Nanobody substitutions against a Paludibaculum antibiotic biosynthesis monooxygenase

A surface made largely of small, aliphatic and uncharged polar residues offers a binder little opportunity for salt bridges, so recognition has to come from shape, nonpolar contact and hydrogen bonds that compete with water. That was the problem posed by a patch of helix and loop on the antibiotic biosynthesis monooxygenase from Paludibaculum.

Target sequence: MIAQPGKEEMVRQELLSLIEPTRAEAGNVDYFLHESIESPGHFLFYENWVSEEALAEHAQTPYLQRLGSLVPVMLTGAPRLFKLRRLA

Starting nanobody: QVQLQESGGGLVQAGGSLRLSCAASAALSRFKFVGWYRQAPGKERAAAAAAYRDGTTYAADSVKGRFTISRDNAKNTVYLQMNSLKPEDTAVYYCAALDPSNIFAEYWGQGTQVTVSS

Computed backbone of the complex, before any changes:
Amino acid sequence: MIAQPGKEEMVRQELLSLIEPTRAEAGNVDYFLHESIESPGHFLFYENWVSEEALAEHAQTPYLQRLGSLVPVMLTGAPRLFKLRRLA
Amino acid sequence: QVQLQESGGGLVQAGGSLRLSCAASAALSRFKFVGWYRQAPGKERAAAAAAYRDGTTYAADSVKGRFTISRDNAKNTVYLQMNSLKPEDTAVYYCAALDPSNIFAEYWGQGTQVTVSS
Repeated sequence: MIAQPGKEEMVRQELLSLIEPTRAEAGNVDYFLHESIESPGHFLFYENWVSEEALAEHAQTPYLQRLGSLVPVMLTGAPRLFKLRRLA
Repeated sequence: QVQLQESGGGLVQAGGSLRLSCAASAALSRFKFVGWYRQAPGKERAAAAAAYRDGTTYAADSVKGRFTISRDNAKNTVYLQMNSLKPEDTAVYYCAALDPSNIFAEYWGQGTQVTVSS
């Protein structure tokens, strides 16, 4: 996720507001927000979910739907999702 | 797979007007929003305007009062009317749409160049 110019603090606060409600979801295992040291305003979540269904339910929550509505307001595009399997 | 096709870009003098069109391959009611982003050389991409499914709109402060976004649901097309154009409006304009059921499913057009000469 990349903040539009001048929106970096708004994005930071909106993404931080997702932490508590997301970690309270039964299907959430891990949920960590990172901001790039070299490129302030670039954000990445590290996440683990019990299933793809749990991730899909998360995407339907009011706070994720609100994030989707804010994409034109504060982000250069919608969040990109990379589904990964841990190898090590 | 949703496809978006932009048209209407070109060269225009400062103070002039252009209308961009974004034709979607699916009904516009399927998207949370359809919007226009722009990216000038050496700058980050930012939204100029967006039209939401509920009929509300967003416009960036830099274009408020000059740009108007509208929808024609019968034609599955979103328009960006750009008036009082300035050289700083020069950019590649991209149409984008977001799926309401999956905030990770974003669709993009190929972009159309708008150049505003002084």

Every structure and outcome here was computed rather than measured, so each statement about binding is a prediction drawn from a model of the interface. A script chose the substitutions, and each round was built on and compared with the baseline, the best design up to that point. All substitutions were in the nanobody, and numbering runs sequentially along each chain, without an antibody scheme.

Round 1 tested p.Phe33Met in CDR1, where the phenylalanine lay against target Val71 and Pro72. Predicted affinity fell sharply. The variant could not be placed reliably on the target, leaving no new contacts to read. A flexible thioether was probably a poor replacement for a flat aromatic face over this nonpolar patch.

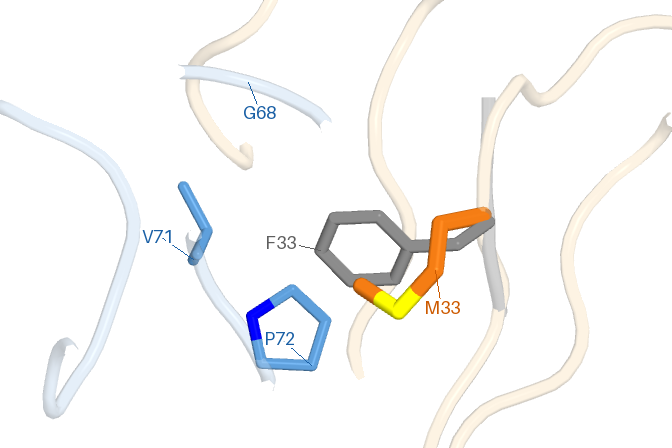
The p.Phe33Met variant laid onto the earlier design's pose, with the old side chain in gray, the new one in orange, and target Gly68, Val71 and Pro72 in blue. In every panel, a dashed line is a polar contact in that particular model; only those that persist from model to model count as bonds in the text.

Round 2 introduced p.Ser101Thr in CDR3, at a residue whose backbone hydrogen-bonded to target Gln60. Predicted affinity was essentially unchanged, and serine stayed. The threonine only grazed Gln60, and the neighboring binder Pro100 lost its backbone hydrogen bond to target Gln65. Either those bonds contributed little or something offset their loss.

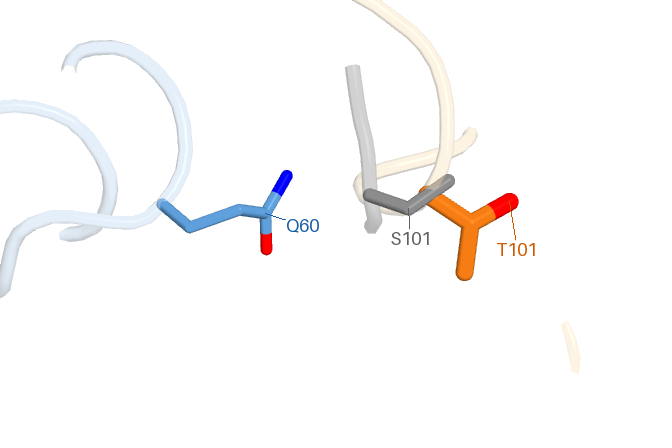
Binder p.Ser101Thr beside target Gln60.

Round 3 combined p.Lys32His + p.Glu106Trp. In CDR1, Lys32 had hydrogen-bonded to both the side chain and backbone of target Gln65 and touched Gly68. In CDR3, Glu106 had rested against target Gly77 and Ala78, bonding to the Ala78 backbone. The pair was predicted to weaken binding greatly.

His32 contacted target Gly68 and Ser69 and bonded to the Ser69 backbone, while Trp106 met target Val71, Ala78 and Pro79 without a hydrogen bond. Binder Phe104 gained contact with target Arg80, but binder Phe33 and Glu44 parted from target Val71 and Pro5, respectively, and binder Arg45 lost its bond to the target Thr76 backbone. The new contacts apparently did not repay the lost ones, though the cost could not be divided between the substitutions.

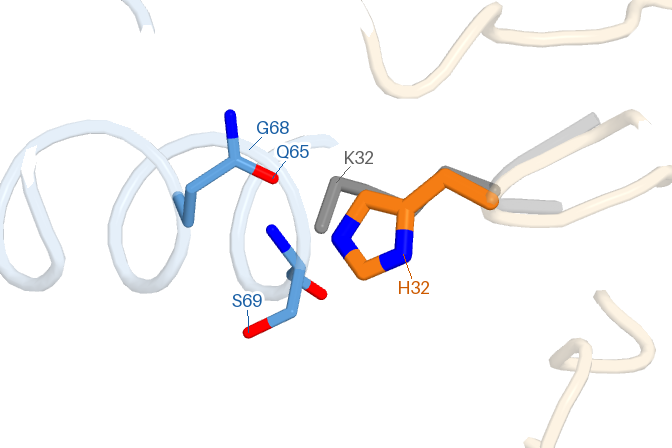
Binder p.Lys32His with target Gln65, Gly68 and Ser69.

Round 4 made p.Tyr58Ser in CDR2, where the tyrosine covered target Pro72 and Val73. A large decrease in predicted affinity followed, and the model gave no dependable arrangement of the complex. Serine kept a hydroxyl but lacked the ring and its reach, which suggested that covering these nonpolar residues mattered.

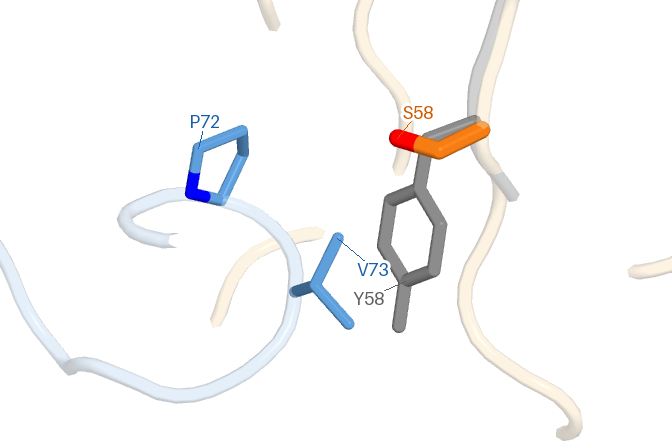
Binder p.Tyr58Ser near target Pro72 and Val73.

Round 5 tried p.Tyr52Ile, also in CDR2. The tyrosine had leaned on target Ser69 and hydrogen-bonded to its backbone. Predicted affinity fell steeply, and the binding geometry became uncertain. Isoleucine is shorter and has no side-chain hydrogen-bonding group, so it likely could not reproduce either interaction well.

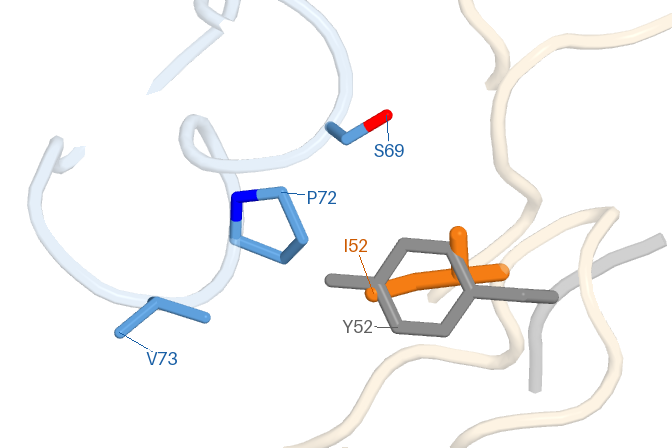
Binder p.Tyr52Ile with target Ser69, Pro72 and Val73.

Round 6 paired p.Lys32Leu + p.Phe33Val, replacing the lysine that bonded to target Gln65 and touched Gly68, and the ring over target Val71 and Pro72. Binding was predicted to weaken severely. No trustworthy complex emerged. Losing the lysine's amine and shrinking the nonpolar cover were both plausible causes, and this round could not separate them.

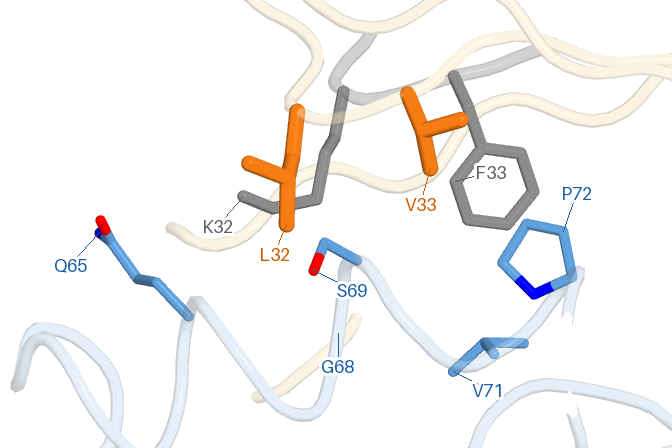
Binder p.Lys32Leu + p.Phe33Val with target Gln65, Gly68, Ser69, Val71 and Pro72.

Round 7 examined p.Phe104Ile in CDR3, where the ring sat against target Pro79 and Leu81. Predicted affinity decreased. Isoleucine still reached both residues, while binder Lys32 gained contact with target Ser69 and binder Ile103 lost contact with target Gly68. The smaller, branched side chain may have covered the same partners less completely.

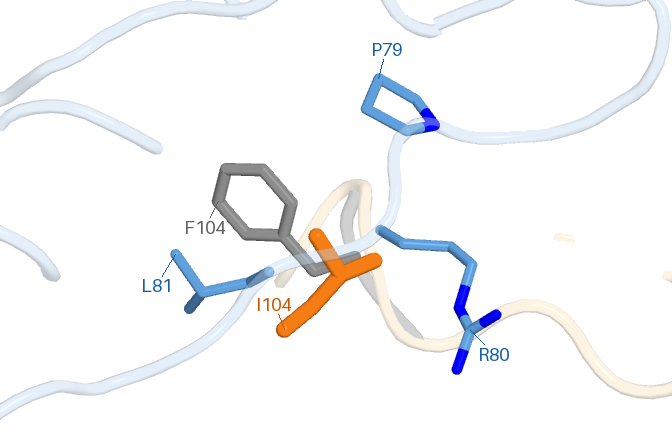
Binder p.Phe104Ile beside target Pro79, Arg80 and Leu81.

Round 8 tested p.Glu106Tyr, at the glutamate that lay along target Gly77 and Ala78 and bonded to the Ala78 backbone. The fall in predicted affinity was large. Tyrosine touched target Val71 and Ala78 but made no hydrogen bond, and binder Lys32 and Phe104 picked up target Ser69 and Arg80, respectively. As with the tryptophan in round 3, aromatic bulk seemed a poor exchange for a carboxylate able to accept a bond from a backbone amide.

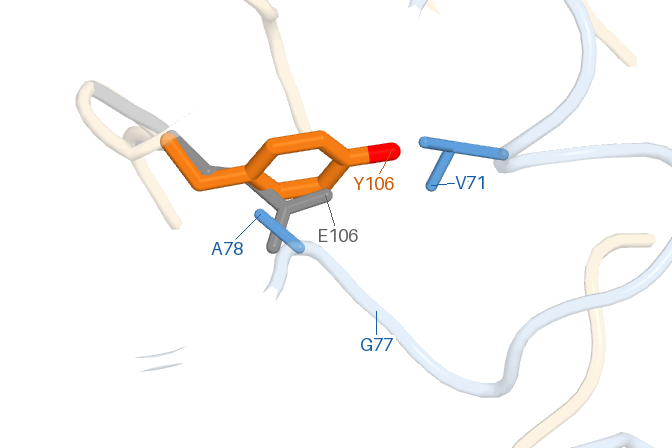
Binder p.Glu106Tyr with target Val71, Gly77 and Ala78.

Round 9 brought together p.Phe33Ala + p.Ile103Leu. Phe33 had covered target Val71 and Pro72, and Ile103 in CDR3 had contacted target Leu64, Leu67 and Gly68. Predicted affinity decreased greatly, and the nanobody's position could not be established. Removal of the ring at position 33 fitted the pattern of rounds 1 and 6, but a cost from the leucine could not be excluded.

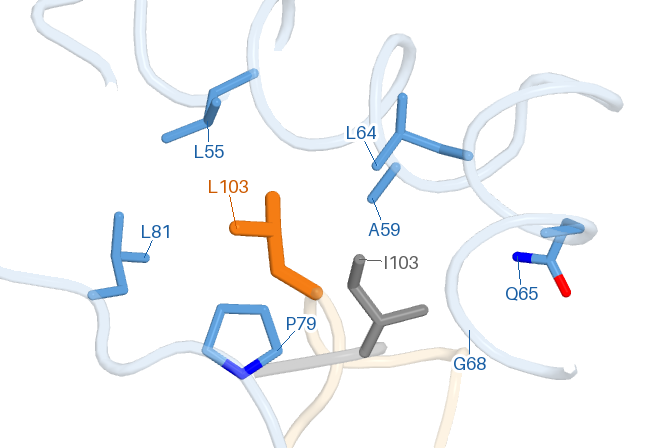
Binder p.Ile103Leu among target Leu55, Ala59, Leu64, Gln65, Gly68, Pro79 and Leu81.

Round 10 introduced p.Glu106Lys, again replacing the glutamate beside target Gly77 and the Ala78 backbone. This was predicted to weaken binding drastically, with no reliable model of the contacts. Lysine reverses the charge, and its charged amine cannot accept a hydrogen bond. Loss of the bond to Ala78 was the simplest explanation common to tryptophan, tyrosine and lysine. The starting nanobody remained the baseline.

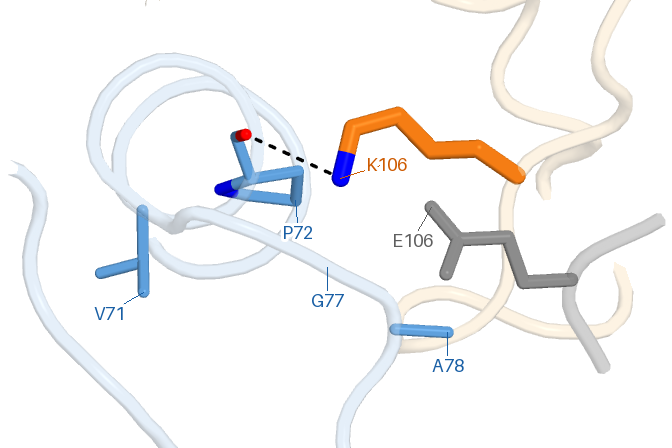
Binder p.Glu106Lys near target Val71, Pro72, Gly77 and Ala78.

Round 11 made p.Ser101Val, at the serine whose backbone bonded to target Gln60. Predicted affinity rose, and the variant became the baseline. Valine rested against Gln60 and formed a hydrogen bond from its own backbone to target Gln65. Binder Pro100 gave up its bond to Gln65, and Tyr37 in the nanobody framework lost contact with target Thr76. Because the similarly shaped threonine had made no difference, greater nonpolar character seemed a likelier cause than branching alone.

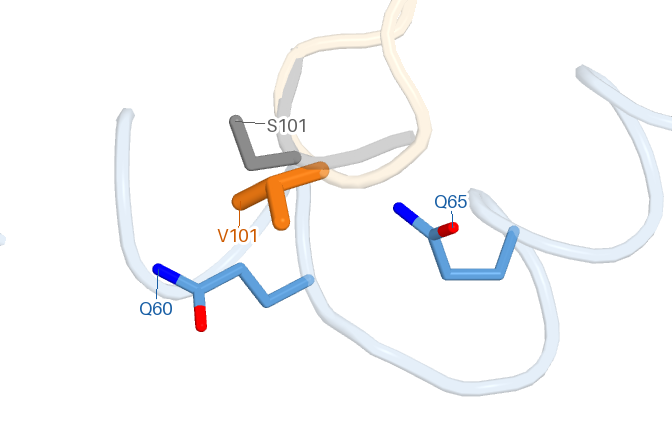
Binder p.Ser101Val with target Gln60 and Gln65.

Round 12 combined p.Phe33Trp + p.Ile103Pro. In the baseline, Phe33 touched target Val71 and Pro72, and Ile103 touched target Leu64 and Gly68. The pair was predicted to strengthen binding, and both substitutions were carried forward with Val101.

Trp33 preserved the contacts with Val71 and Pro72 and added a hydrogen bond to the target Gly68 backbone, while Pro103 met target Ala59 instead of the isoleucine's partners. Binder Tyr37 regained target Thr76 and bonded to the backbones of target Val71 and Leu75. An indole offers both an aromatic face and an NH donor, which plausibly suited a nonpolar patch bordered by a backbone carbonyl, and proline may have reshaped CDR3. Neither was tested alone, so the gain belonged to the pair.

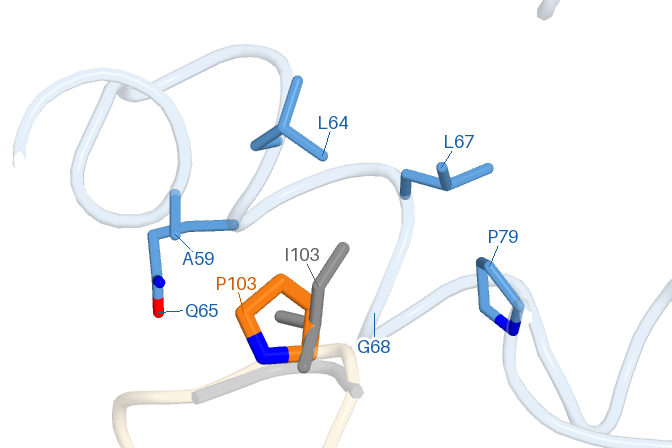
Binder p.Ile103Pro among target Ala59, Leu64, Gln65, Leu67, Gly68 and Pro79.

Round 13 tested p.Thr56Ser + p.Val101Tyr. Thr56 in CDR2 had no persistent contact with the target, and the Val101 backbone by now bonded to both target Gln60 and Gln65. Predicted affinity held about level, and the baseline was kept. Ser56 likewise found no lasting partner, and Tyr101 retained the backbone bonds. Both substitutions could have been neutral, or their effects could have cancelled.

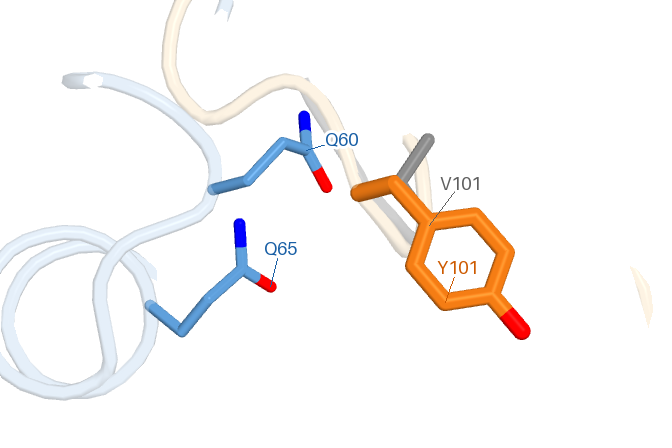
Binder p.Val101Tyr, from the paired variant, with target Gln60 and Gln65.

Round 14 took p.Val101Tyr alone, replacing the valine whose backbone bonded to target Gln60 and Gln65. Again there was no appreciable change in predicted affinity, and valine stayed. The bonds persisted with tyrosine, suggesting that a position acting through its main chain could accommodate a much larger side chain. The result also implied that p.Thr56Ser had done little.

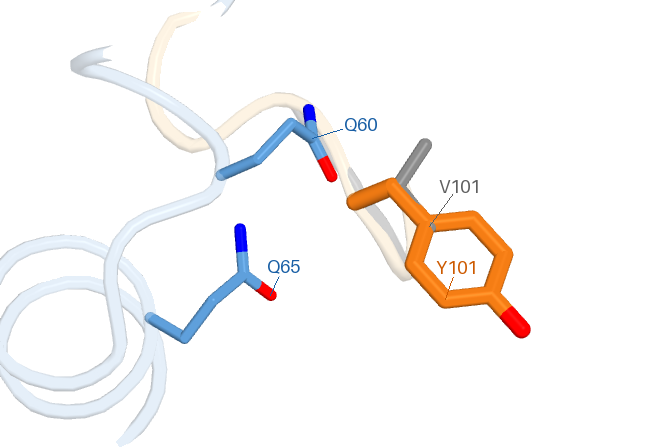
Binder p.Val101Tyr alone, with target Gln60 and Gln65.

Round 15 tried p.Pro100Ala in CDR3, where the proline made only glancing contact with target Gln65. Predicted affinity increased, and alanine joined the baseline. Its contact with Gln65 was just as marginal, so the contacts did not explain the gain. Removing the proline's backbone constraint may have let the loop settle more comfortably.

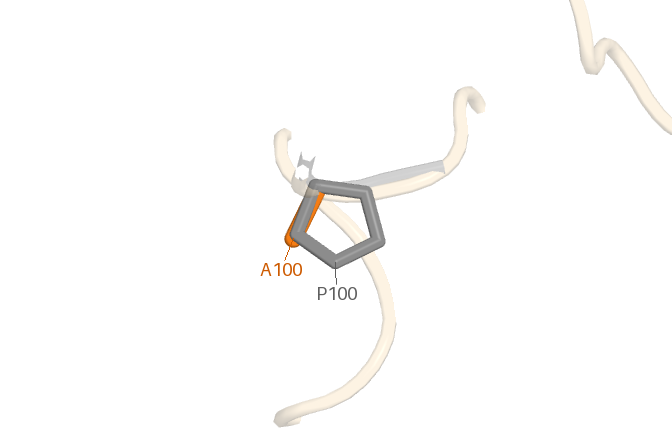
Binder p.Pro100Ala, with no target residue near enough to be drawn.

Round 16 examined p.Leu98Ile in CDR3, where the leucine lay against target Gly68. Predicted affinity fell, and leucine was retained. Isoleucine still touched Gly68, but binder Pro103 lost its contact with target Ala59. Moving the branch closer to the backbone may have shifted the rest of the loop.

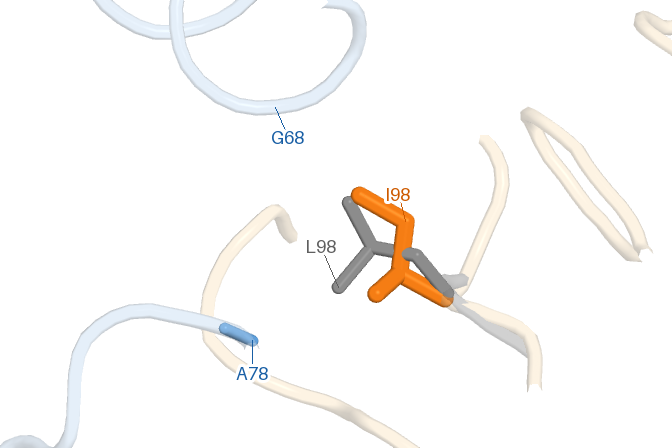
Binder p.Leu98Ile near target Gly68 and Ala78.

The best design overall came from round 15 and carried p.Phe33Trp + p.Pro100Ala + p.Ser101Val + p.Ile103Pro. Its predicted affinity was far above that of the starting nanobody, and its interface was modeled with confidence.

Final nanobody: QVQLQESGGGLVQAGGSLRLSCAASAALSRFKWVGWYRQAPGKERAAAAAAYRDGTTYAADSVKGRFTISRDNAKNTVYLQMNSLKPEDTAVYYCAALDAVNPFAEYWGQGTQVTVSS

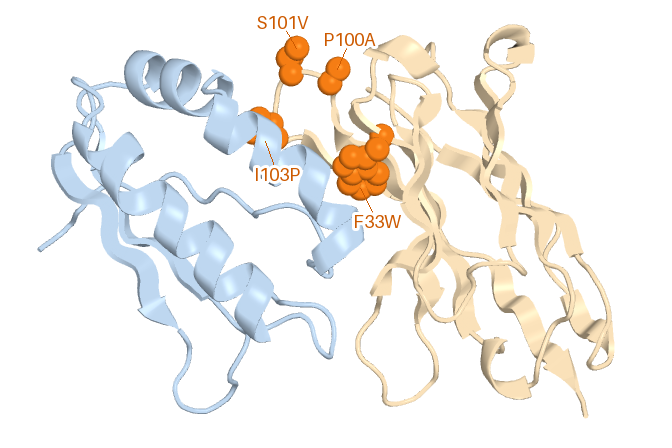
The whole final complex, with the target in pale blue, the binder in pale orange, and the side chains that differ from the start as orange spheres.

Taken together, the predictions favored aromatic cover over the target's nonpolar residues, combined with hydrogen bonds to its backbone. On the binder, that meant an aromatic residue at position 33 over target Val71 and Pro72, Tyr58 over target Pro72 and Val73, and Phe104 over target Pro79 and Leu81. Binder Tyr52 and Glu106 were favored where they bonded to the backbones of target Ser69 and Ala78. Binder Lys32 bonded to target Gln65 and appeared worth keeping, although it was only replaced in pairs. Framework Tyr37 and Arg45 also bonded to the target backbone but were never varied.

Within CDR3, the predictions preferred leucine to isoleucine at 98, alanine to proline at 100, and valine to serine at 101, where tyrosine served about as well as valine. Pro103 was supported only together with Trp33. The changes they disfavored were smaller, nonaromatic side chains at binder positions 33, 52, 58 and 104, and an aromatic or positively charged residue in place of Glu106.